# Designing a minibinder for an Apea-like HEPN domain

The target is an Apea-like HEPN domain-containing protein from Pseudomonadota.

Target sequence: MVTFSNFRTLDPETADLAHELVENAGRQRSSFMSFISLWMGFNGWMESVTGADHDAAMITAIAENRRATDAYERLMHDDDFQRRVLAFSQLWPVLNVRDVRQKLGRDAFWAQERDELFDRCRREGVKMQPLGWTQGDVPTWPQLLRVIYCVRCNLFHGAKSPQHGRDRDLVRRSDRILRLFIERSGCFEWTD

Starting binder: MSEEELKKFLKRALKRLEKRLKKSGMSEDEKKIIENLRKAIDSGNSDQESTILIKLFALFTRRD

Folding the sequences together gives this model.
């Protein structure tokens, strides 16, 4: 059960820290360092409002939350936000790097071209986000949030690969879009 | 940001992470990592901010 008032009322130190982490993200010189700080702030908010005890459950609760979905849909009426989300979706789907390594081996990213890698991943049931992604679709809130989470999960598991530039792009775009969501939705200030 | 403000910020981040880990019982490895981070923050300067943030994030995601 999601209770937005929990963030401000039950632990004001947690709320203050989350705001500081988001502010600190803006002072970082790299997208990687910005995203790390930004995610920790956002995760603190999710933990507080969901009461969940692990990240996957927090993501599921927020992905299914009506108010978060409505906020996203309002932002998608803004041309700049929509353009950024659509451009980000051109890089989808995002493979779960740990699962690639488990099912295809450590050398999979070097063994074949990207299209062949993805075909092999689909055949072997490698996890990816979004599920069943069709290029040209308008991203939904659950799809966007789960992709950003997948990018977070991959941060320390990437191998050196021809995909290095794409991985940097995924982090940069995740960072920017998540920041815009937090800032423009005002989700840290929501009450019930 | 002054070095004193940075230390306070990093200490609050570490304290919050410690509180989160205690809810489900900290391992001995996690206790050692937290103590090493506390020492690094106390003795660190602005050059160490990125290293400390990376280690905080790694501990934050350790249980995924």
């Amino acid at each position: 059960m999601v209770t937005f008032s929990n963030f401000r009322t039950l632990d004001p130190e947690t709320a203050d820290l989350a705001h500081e982490l988001v502010e600190n993200a803006g002072r970082q010189r790299s997208s990687f360092m910005s995203f790390i700080s930004l995610w920790m702030g956002f995760n603190g908010w999710m933990e507080s409002v969901t009461g969940a005890d692990h990240d996957a459950a927090m993501i599921t609760a927020i992905a299914e939350n009506r108010r978060a979905t409505d906020a996203y849909e309002r932002l998608m009426h803004d041309d700049d936000f929509q353009r950024r989300v659509l451009a980000f979706s051109q890089l989808w789907p995002v493979l779960n790097v740990r699962d690639v390594r488990q099912k295809l081996g450590r050398d999979a990213f070097w063994a074949q071209e990207r299209d062949e890698l993805f075909d092999r991943c689909r055949r072997e049931g490698v996890k990816m986000q979004p599920l069943g992604w069709t290029q040209g679709d308008v991203p939904t809130w659950p799809q966007l949030l789960r992709v950003i989470y997948c990018v977070r999960c991959n941060l320390f598991h990437g191998a050196k690969s021809p995909q290095h530039g794409r991985d940097r792009d995924l982090v940069r775009r995740s960072d920017r879009i998540l920041r815009l969501f937090i800032e423009r939705s005002g989700c840290f200030e929501w009450t019930d | 940001m002054s070095e004193e403000e940075l230390k306070k910020f990093l200490k609050r981040a570490l304290k919050r992470l410690e509180k989160r880990l205690k809810k489900s019982g900290m391992s001995e490895d996690e206790k050692k990592i937290i103590e090493n981070l506390r020492k690094a923050i106390d003795s660190g300067n602005s050059d160490q901010e990125s290293t400390i943030l990376i280690k905080l994030f790694a501990l934050f995601t350790r249980r995924d």

All structures and outcomes here are computed, and no affinity has been measured.

## F9I/S50I/L53K

What happens when the starting binder, our first parent, receives F9I in helix 1 and S50I/L53K in helix 3?

Prediction: A large loss, and the mutant cannot be placed reliably on the target. In the parent, Phe9 rests against target Leu17, Glu20, Leu21 and Asn24, while Ser50 and Leu53 meet target Met33. Removing an aromatic ring or putting a charge beside methionine could each hurt, but their effects cannot be separated.

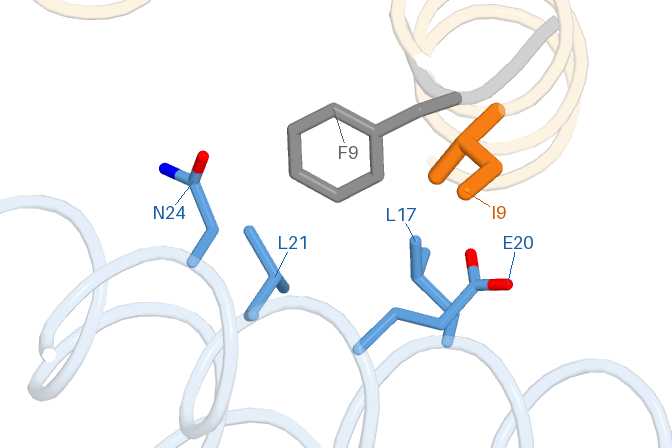
F9I is overlaid on the parent's pose near target Leu17, Glu20, Leu21 and Asn24, with the old side chain gray, the new one orange and target residues blue. The close-ups each come from a single predicted structure, whose polar contacts are dashed; the description keeps to bonds found in a majority of the models.

## D64S

How does serine fare at the binder's C-terminus?

Prediction: The mutant scores below the parent. Asp64 forms a salt bridge with target Arg152, despite lying near the like-charged target Asp55. Serine relieves that repulsion but gives up the bridge, and binder Lys23 also loses its pairing with target Glu47. The attractions apparently outweigh the repulsion.

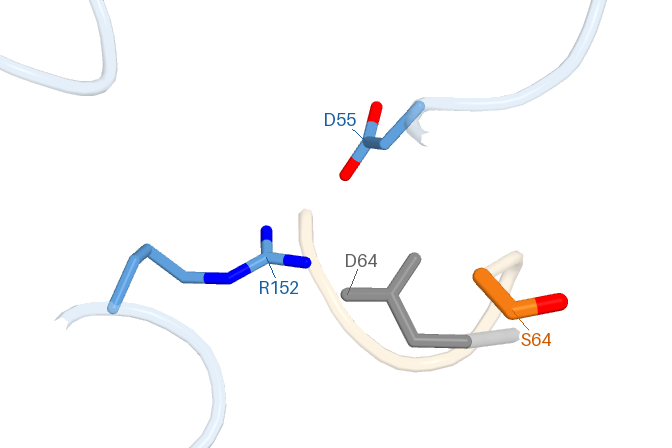
D64S is shown with target Asp55 and Arg152.

## F57H

What does histidine do at position 57 of helix 3?

Prediction: The effect is negative. Phe57 sits among target Ile36, Trp39, Met40, Arg152, Leu155 and Phe156. His57 no longer reaches Trp39 or Leu155, suggesting that a smaller, more polar ring fills this largely hydrophobic pocket less well.

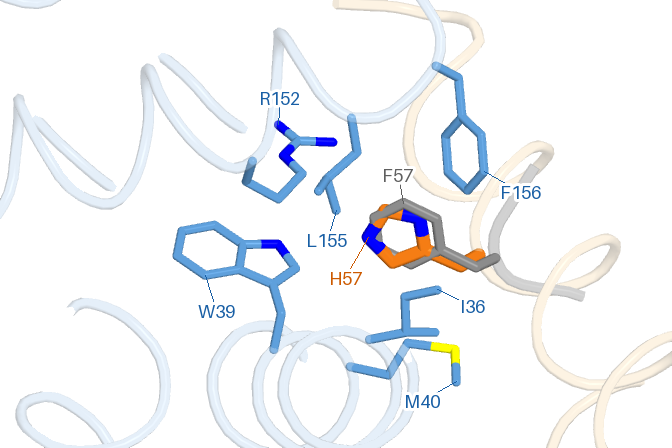
F57H is shown among target Ile36, Trp39, Met40, Arg152, Leu155 and Phe156.

## R12E/E49D/D64E

What follows from acidic replacements in helix 1, helix 3 and the tail?

Prediction: A large loss, with no dependable binding geometry. Parent Arg12 pairs with target Glu20, so Glu12 would turn attraction into repulsion. That is a plausible cause, but the mutant also shortens Glu49, which grazes target Asn24 and Gln28, and lengthens Asp64, the partner of target Arg152.

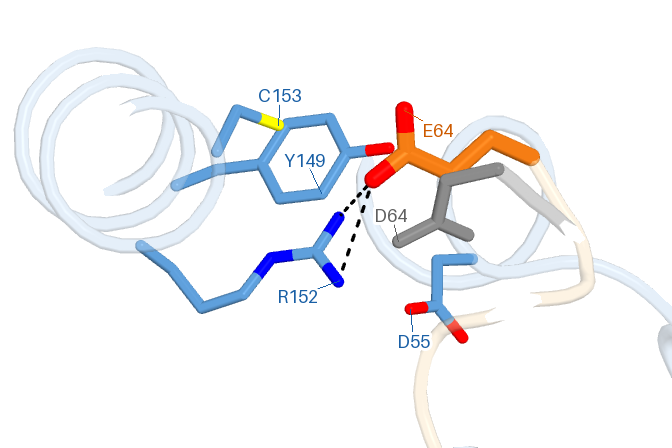
D64E is shown with target Asp55, Tyr149, Arg152 and Cys153.

## R20L/E49H/D64Q

And if binder positions 20, 49 and 64 become leucine, histidine and glutamine?

Prediction: This mutant scores far below the parent, and its placement is uncertain. Parent Arg20 hydrogen-bonds to target Asn43 and forms a salt bridge with target Asp55, and leucine can do neither. Gln64 lacks the charge that pairs with target Arg152, while His49 alters a marginal contact. Lost charge pairing may explain the result, though no replacement is isolated.

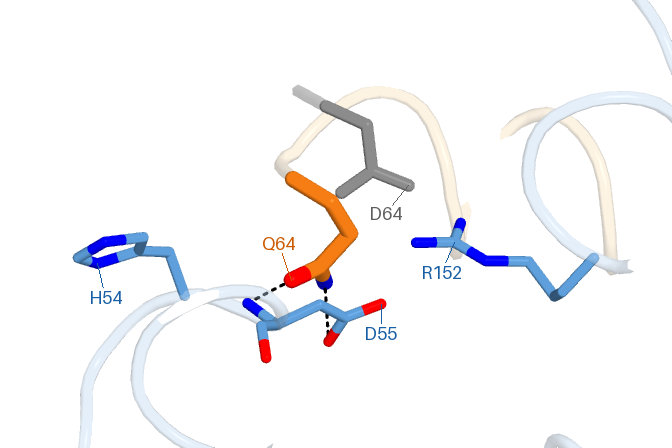
D64Q is shown with target His54, Asp55 and Arg152.

## F9Y

What does a hydroxyl on the ring at binder position 9 do?

Prediction: Predicted affinity decreases. Tyr9 keeps the contacts with target Leu17, Glu20, Leu21 and Asn24 and adds a hydrogen bond to Asn24, while binder Ala13 settles against Leu17. These contacts do not explain the loss, although stripping water from the hydroxyl may cost more than the bond returns.

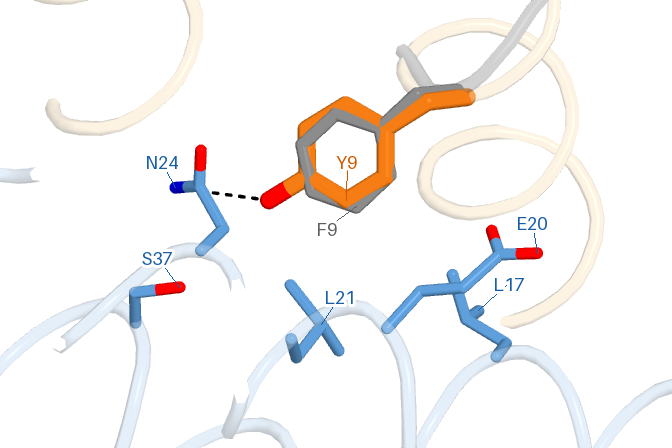
F9Y is shown with target Leu17, Glu20, Leu21, Asn24 and Ser37.

## A13V

How does valine compare with alanine at position 13 of helix 1?

Prediction: A large gain, making this mutant the new parent. Ala13 only brushes target Leu17, whereas Val13 reaches target Met40. Binder Phe60 also gains contact with target Trp39, and the backbone of binder Asp64 hydrogen-bonds to target Arg98. The added methyl groups probably fill a hydrophobic gap and help seat the binder.

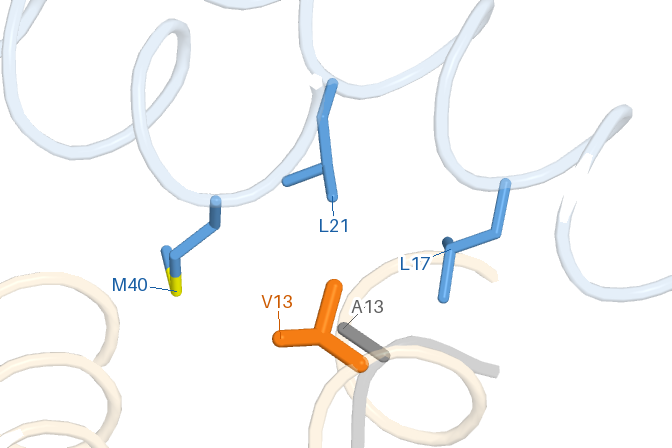
A13V is shown with target Leu17, Leu21 and Met40.

## I34V/F60H/T61M

What comes of I34V in helix 2 together with F60H/T61M in helix 3?

Prediction: The effect is positive, and all three replacements join A13V in the parent. His60 retains the old ring's contacts with target Trp39, Met40 and Asn43 and adds hydrogen bonds to Trp39 and Arg152. Where Thr61 meets only target Arg152, Met61 also reaches Cys153, Leu155 and Phe156. Binder Asp64 trades its backbone bond to target Arg98 for one to Asp55, and position 34 has no lasting target contact either way.

A polar ring and a long, flexible hydrophobic side chain both seem suited to their surroundings, but the credit belongs to the combination.

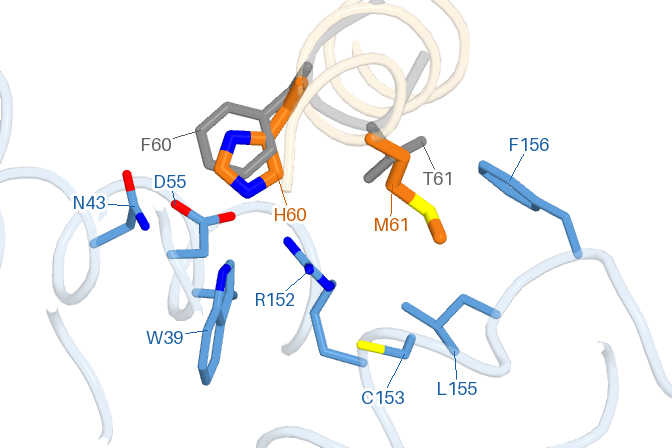
F60H and T61M are shown with target Trp39, Asn43, Asp55, Arg152, Cys153, Leu155 and Phe156.

## R12K/A40E/L53M

What is the effect of R12K, A40E and L53M, one in each helix?

Prediction: Essentially no change, so the parent stays. Lys12 preserves the salt bridge to target Glu20 and touches Leu17. Met53 keeps the contact with target Met33 and adds Ser37, while binder position 40 remains off the interface. Binder Met61 loses target Leu155, and Asp64 loses its backbone bond to target Asp55, so small gains and losses may cancel.

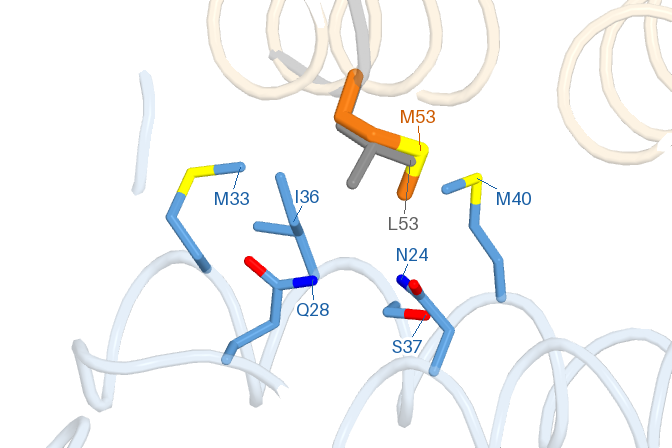
L53M is shown with target Asn24, Gln28, Met33, Ile36, Ser37 and Met40.

## F9S/I54L/D64Y

How does the binder respond to serine at 9, leucine at 54 and tyrosine at 64?

Prediction: The combination is computed to be strongly unfavorable. Ser9 hydrogen-bonds to target Glu20 but abandons the ring's packing, including that against Leu17 and Leu21. Tyr64 lies against target His54 and Asp55, giving up the Arg152 salt bridge and the backbone bonds to Asp55 and Ala56. Leu54 keeps isoleucine's target partners, Phe32, Met33 and Phe156, so positions 9 and 64 are the likelier causes.

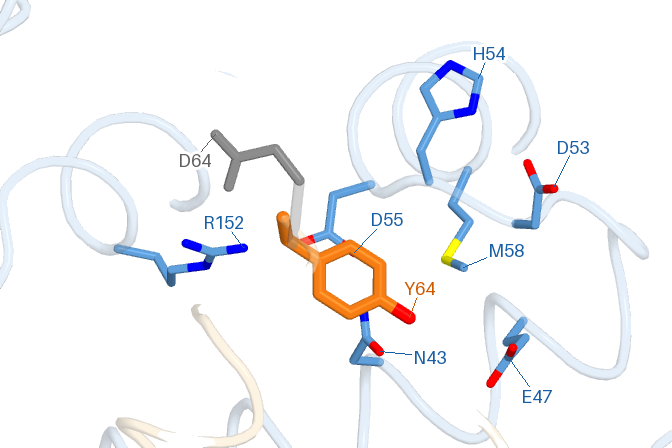
D64Y is shown with target Asn43, Glu47, Asp53, His54, Asp55, Met58 and Arg152.

## E30Q

What happens when Glu30 in binder helix 2 loses its charge?

Prediction: The mutant scores below the parent. Neither side chain holds a contact with the target. Elsewhere, binder Arg20 gains a salt bridge to target Glu47 and binder Arg63 a hydrogen bond to target Asn43, while Asp64 loses its backbone bond to target Asp55. These mixed shifts offer no clear explanation.

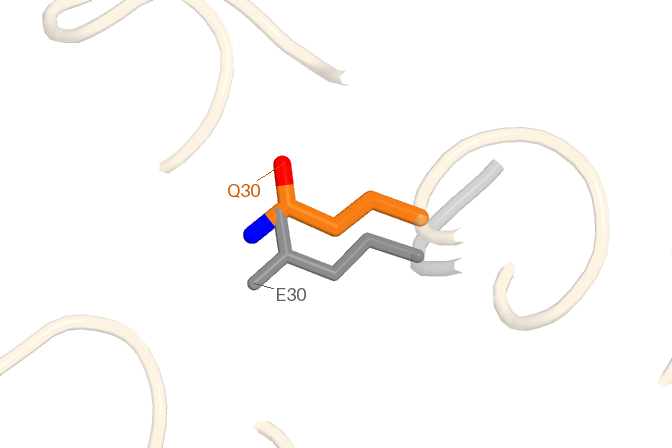
E30Q is shown with no target residue near enough to draw.

## R12K/R16M/M61L

What results from R12K/R16M in helix 1 with M61L in helix 3?

Prediction: A loss. Met16 still touches target Leu17 but cannot reproduce arginine's hydrogen bond to Asn43 or salt bridge to Glu47. Leu61 keeps target Arg152 and Phe156 but falls short of Cys153 and Leu155, and binder Phe57 loses target Trp39. Lys12 still pairs with target Glu20, as in the earlier neutral mutant, so suspicion falls on the other two replacements.

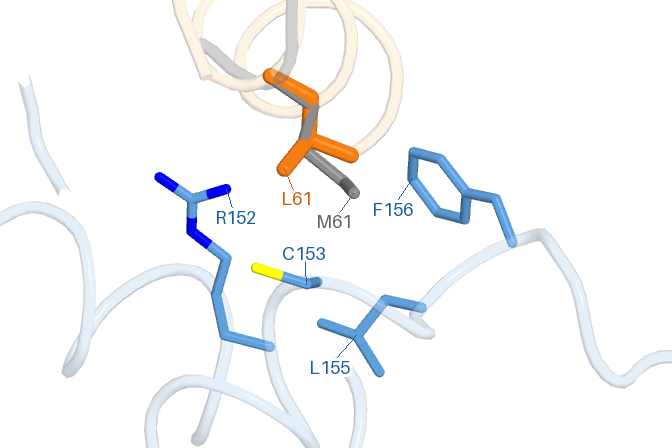
M61L is shown with target Arg152, Cys153, Leu155 and Phe156.

## F57Y

How does tyrosine fare at binder position 57?

Prediction: Predicted affinity decreases sharply. Tyr57 hydrogen-bonds to target Arg152 but loses contact with Trp39. Its binder neighbors shift too: Ser50 leaves target Met33, Ile54 leaves Phe32, and His60 loses its hydrogen bond to Trp39. Together with F57H, this suggests a pocket closely matched to phenylalanine's size and nonpolar character.

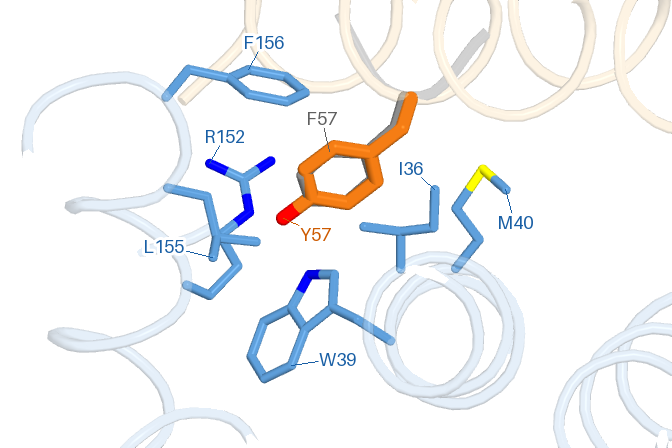
F57Y is shown among target Ile36, Trp39, Met40, Arg152, Leu155 and Phe156.

## E49L/S50T/R63M

What do E49L/S50T in helix 3 and R63M in the tail bring?

Prediction: The effect is negative. Leu49 forfeits the hydrogen bond that Glu49 makes to target Gln28 in this parent. Thr50 meets target Met33 more loosely than serine does, and Met63 loses arginine's faint contact with target Asp55. Binder Arg16 gains target Asp11 and Thr14 as partners, apparently too little to offset the loosening at the edges.

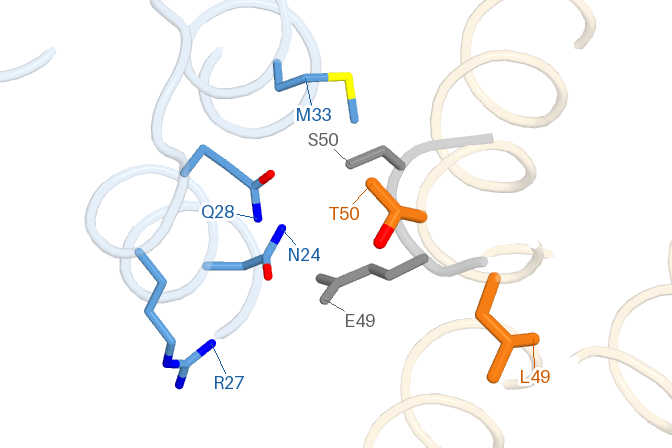
E49L and S50T are shown with target Asn24, Arg27, Gln28 and Met33.

## K8R

How does arginine compare with lysine at position 8 of helix 1?

Prediction: The two score about the same, and the parent is retained. Neither side chain engages the target steadily, and the charge is conserved. Binder Arg12 gains a contact with target Leu17, without evident benefit.

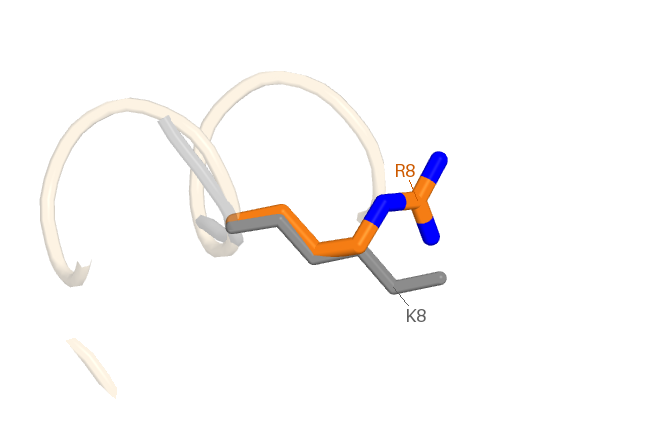
K8R is shown with no target residue close enough to appear.

## The resulting binder

The best design carries A13V/I34V/F60H/T61M. It scores far above the start, and its interface is predicted with confidence.

Final binder: MSEEELKKFLKRVLKRLEKRLKKSGMSEDEKKIVENLRKAIDSGNSDQESTILIKLFALHMRRD

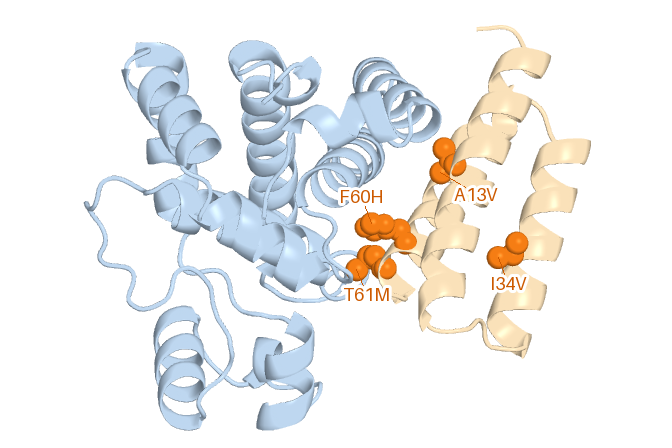
The final complex is shown with the target pale blue, the binder pale orange and the side chains that differ from the start as orange spheres.

## What this target wants

The predictions favor a hydrophobic core built from binder helices 1 and 3. Phe9 covers target Leu17 and Leu21, and Val13, the one replacement that helps when tested alone, fits against Leu21 and Met40. Phe57 fills the pocket around target Ile36, Trp39, Met40, Leu155 and Phe156, with nonpolar Leu53 and Ile54 beside it on target Met33. Histidine at 60 and methionine at 61, favored together with Val34, supply hydrogen bonds and longer reach near target Arg152.

Around this core, the predictions favor complementary charges, though most were tested only in combination. Positive side chains at binder positions 12, 16, 20 and 23 face target Glu20, Glu47 and Asp55. Binder Asp64 pairs with target Arg152, and binder Glu49 hydrogen-bonds to target Gln28.

They argue against tyrosine at 9 or 57, histidine at 57, removing or reversing the paired charges, and neutralizing binder Glu30, for reasons that remain unclear. An added hydrogen bond alone is a poor guide, since both single tyrosine mutants gain one and still score below their parents.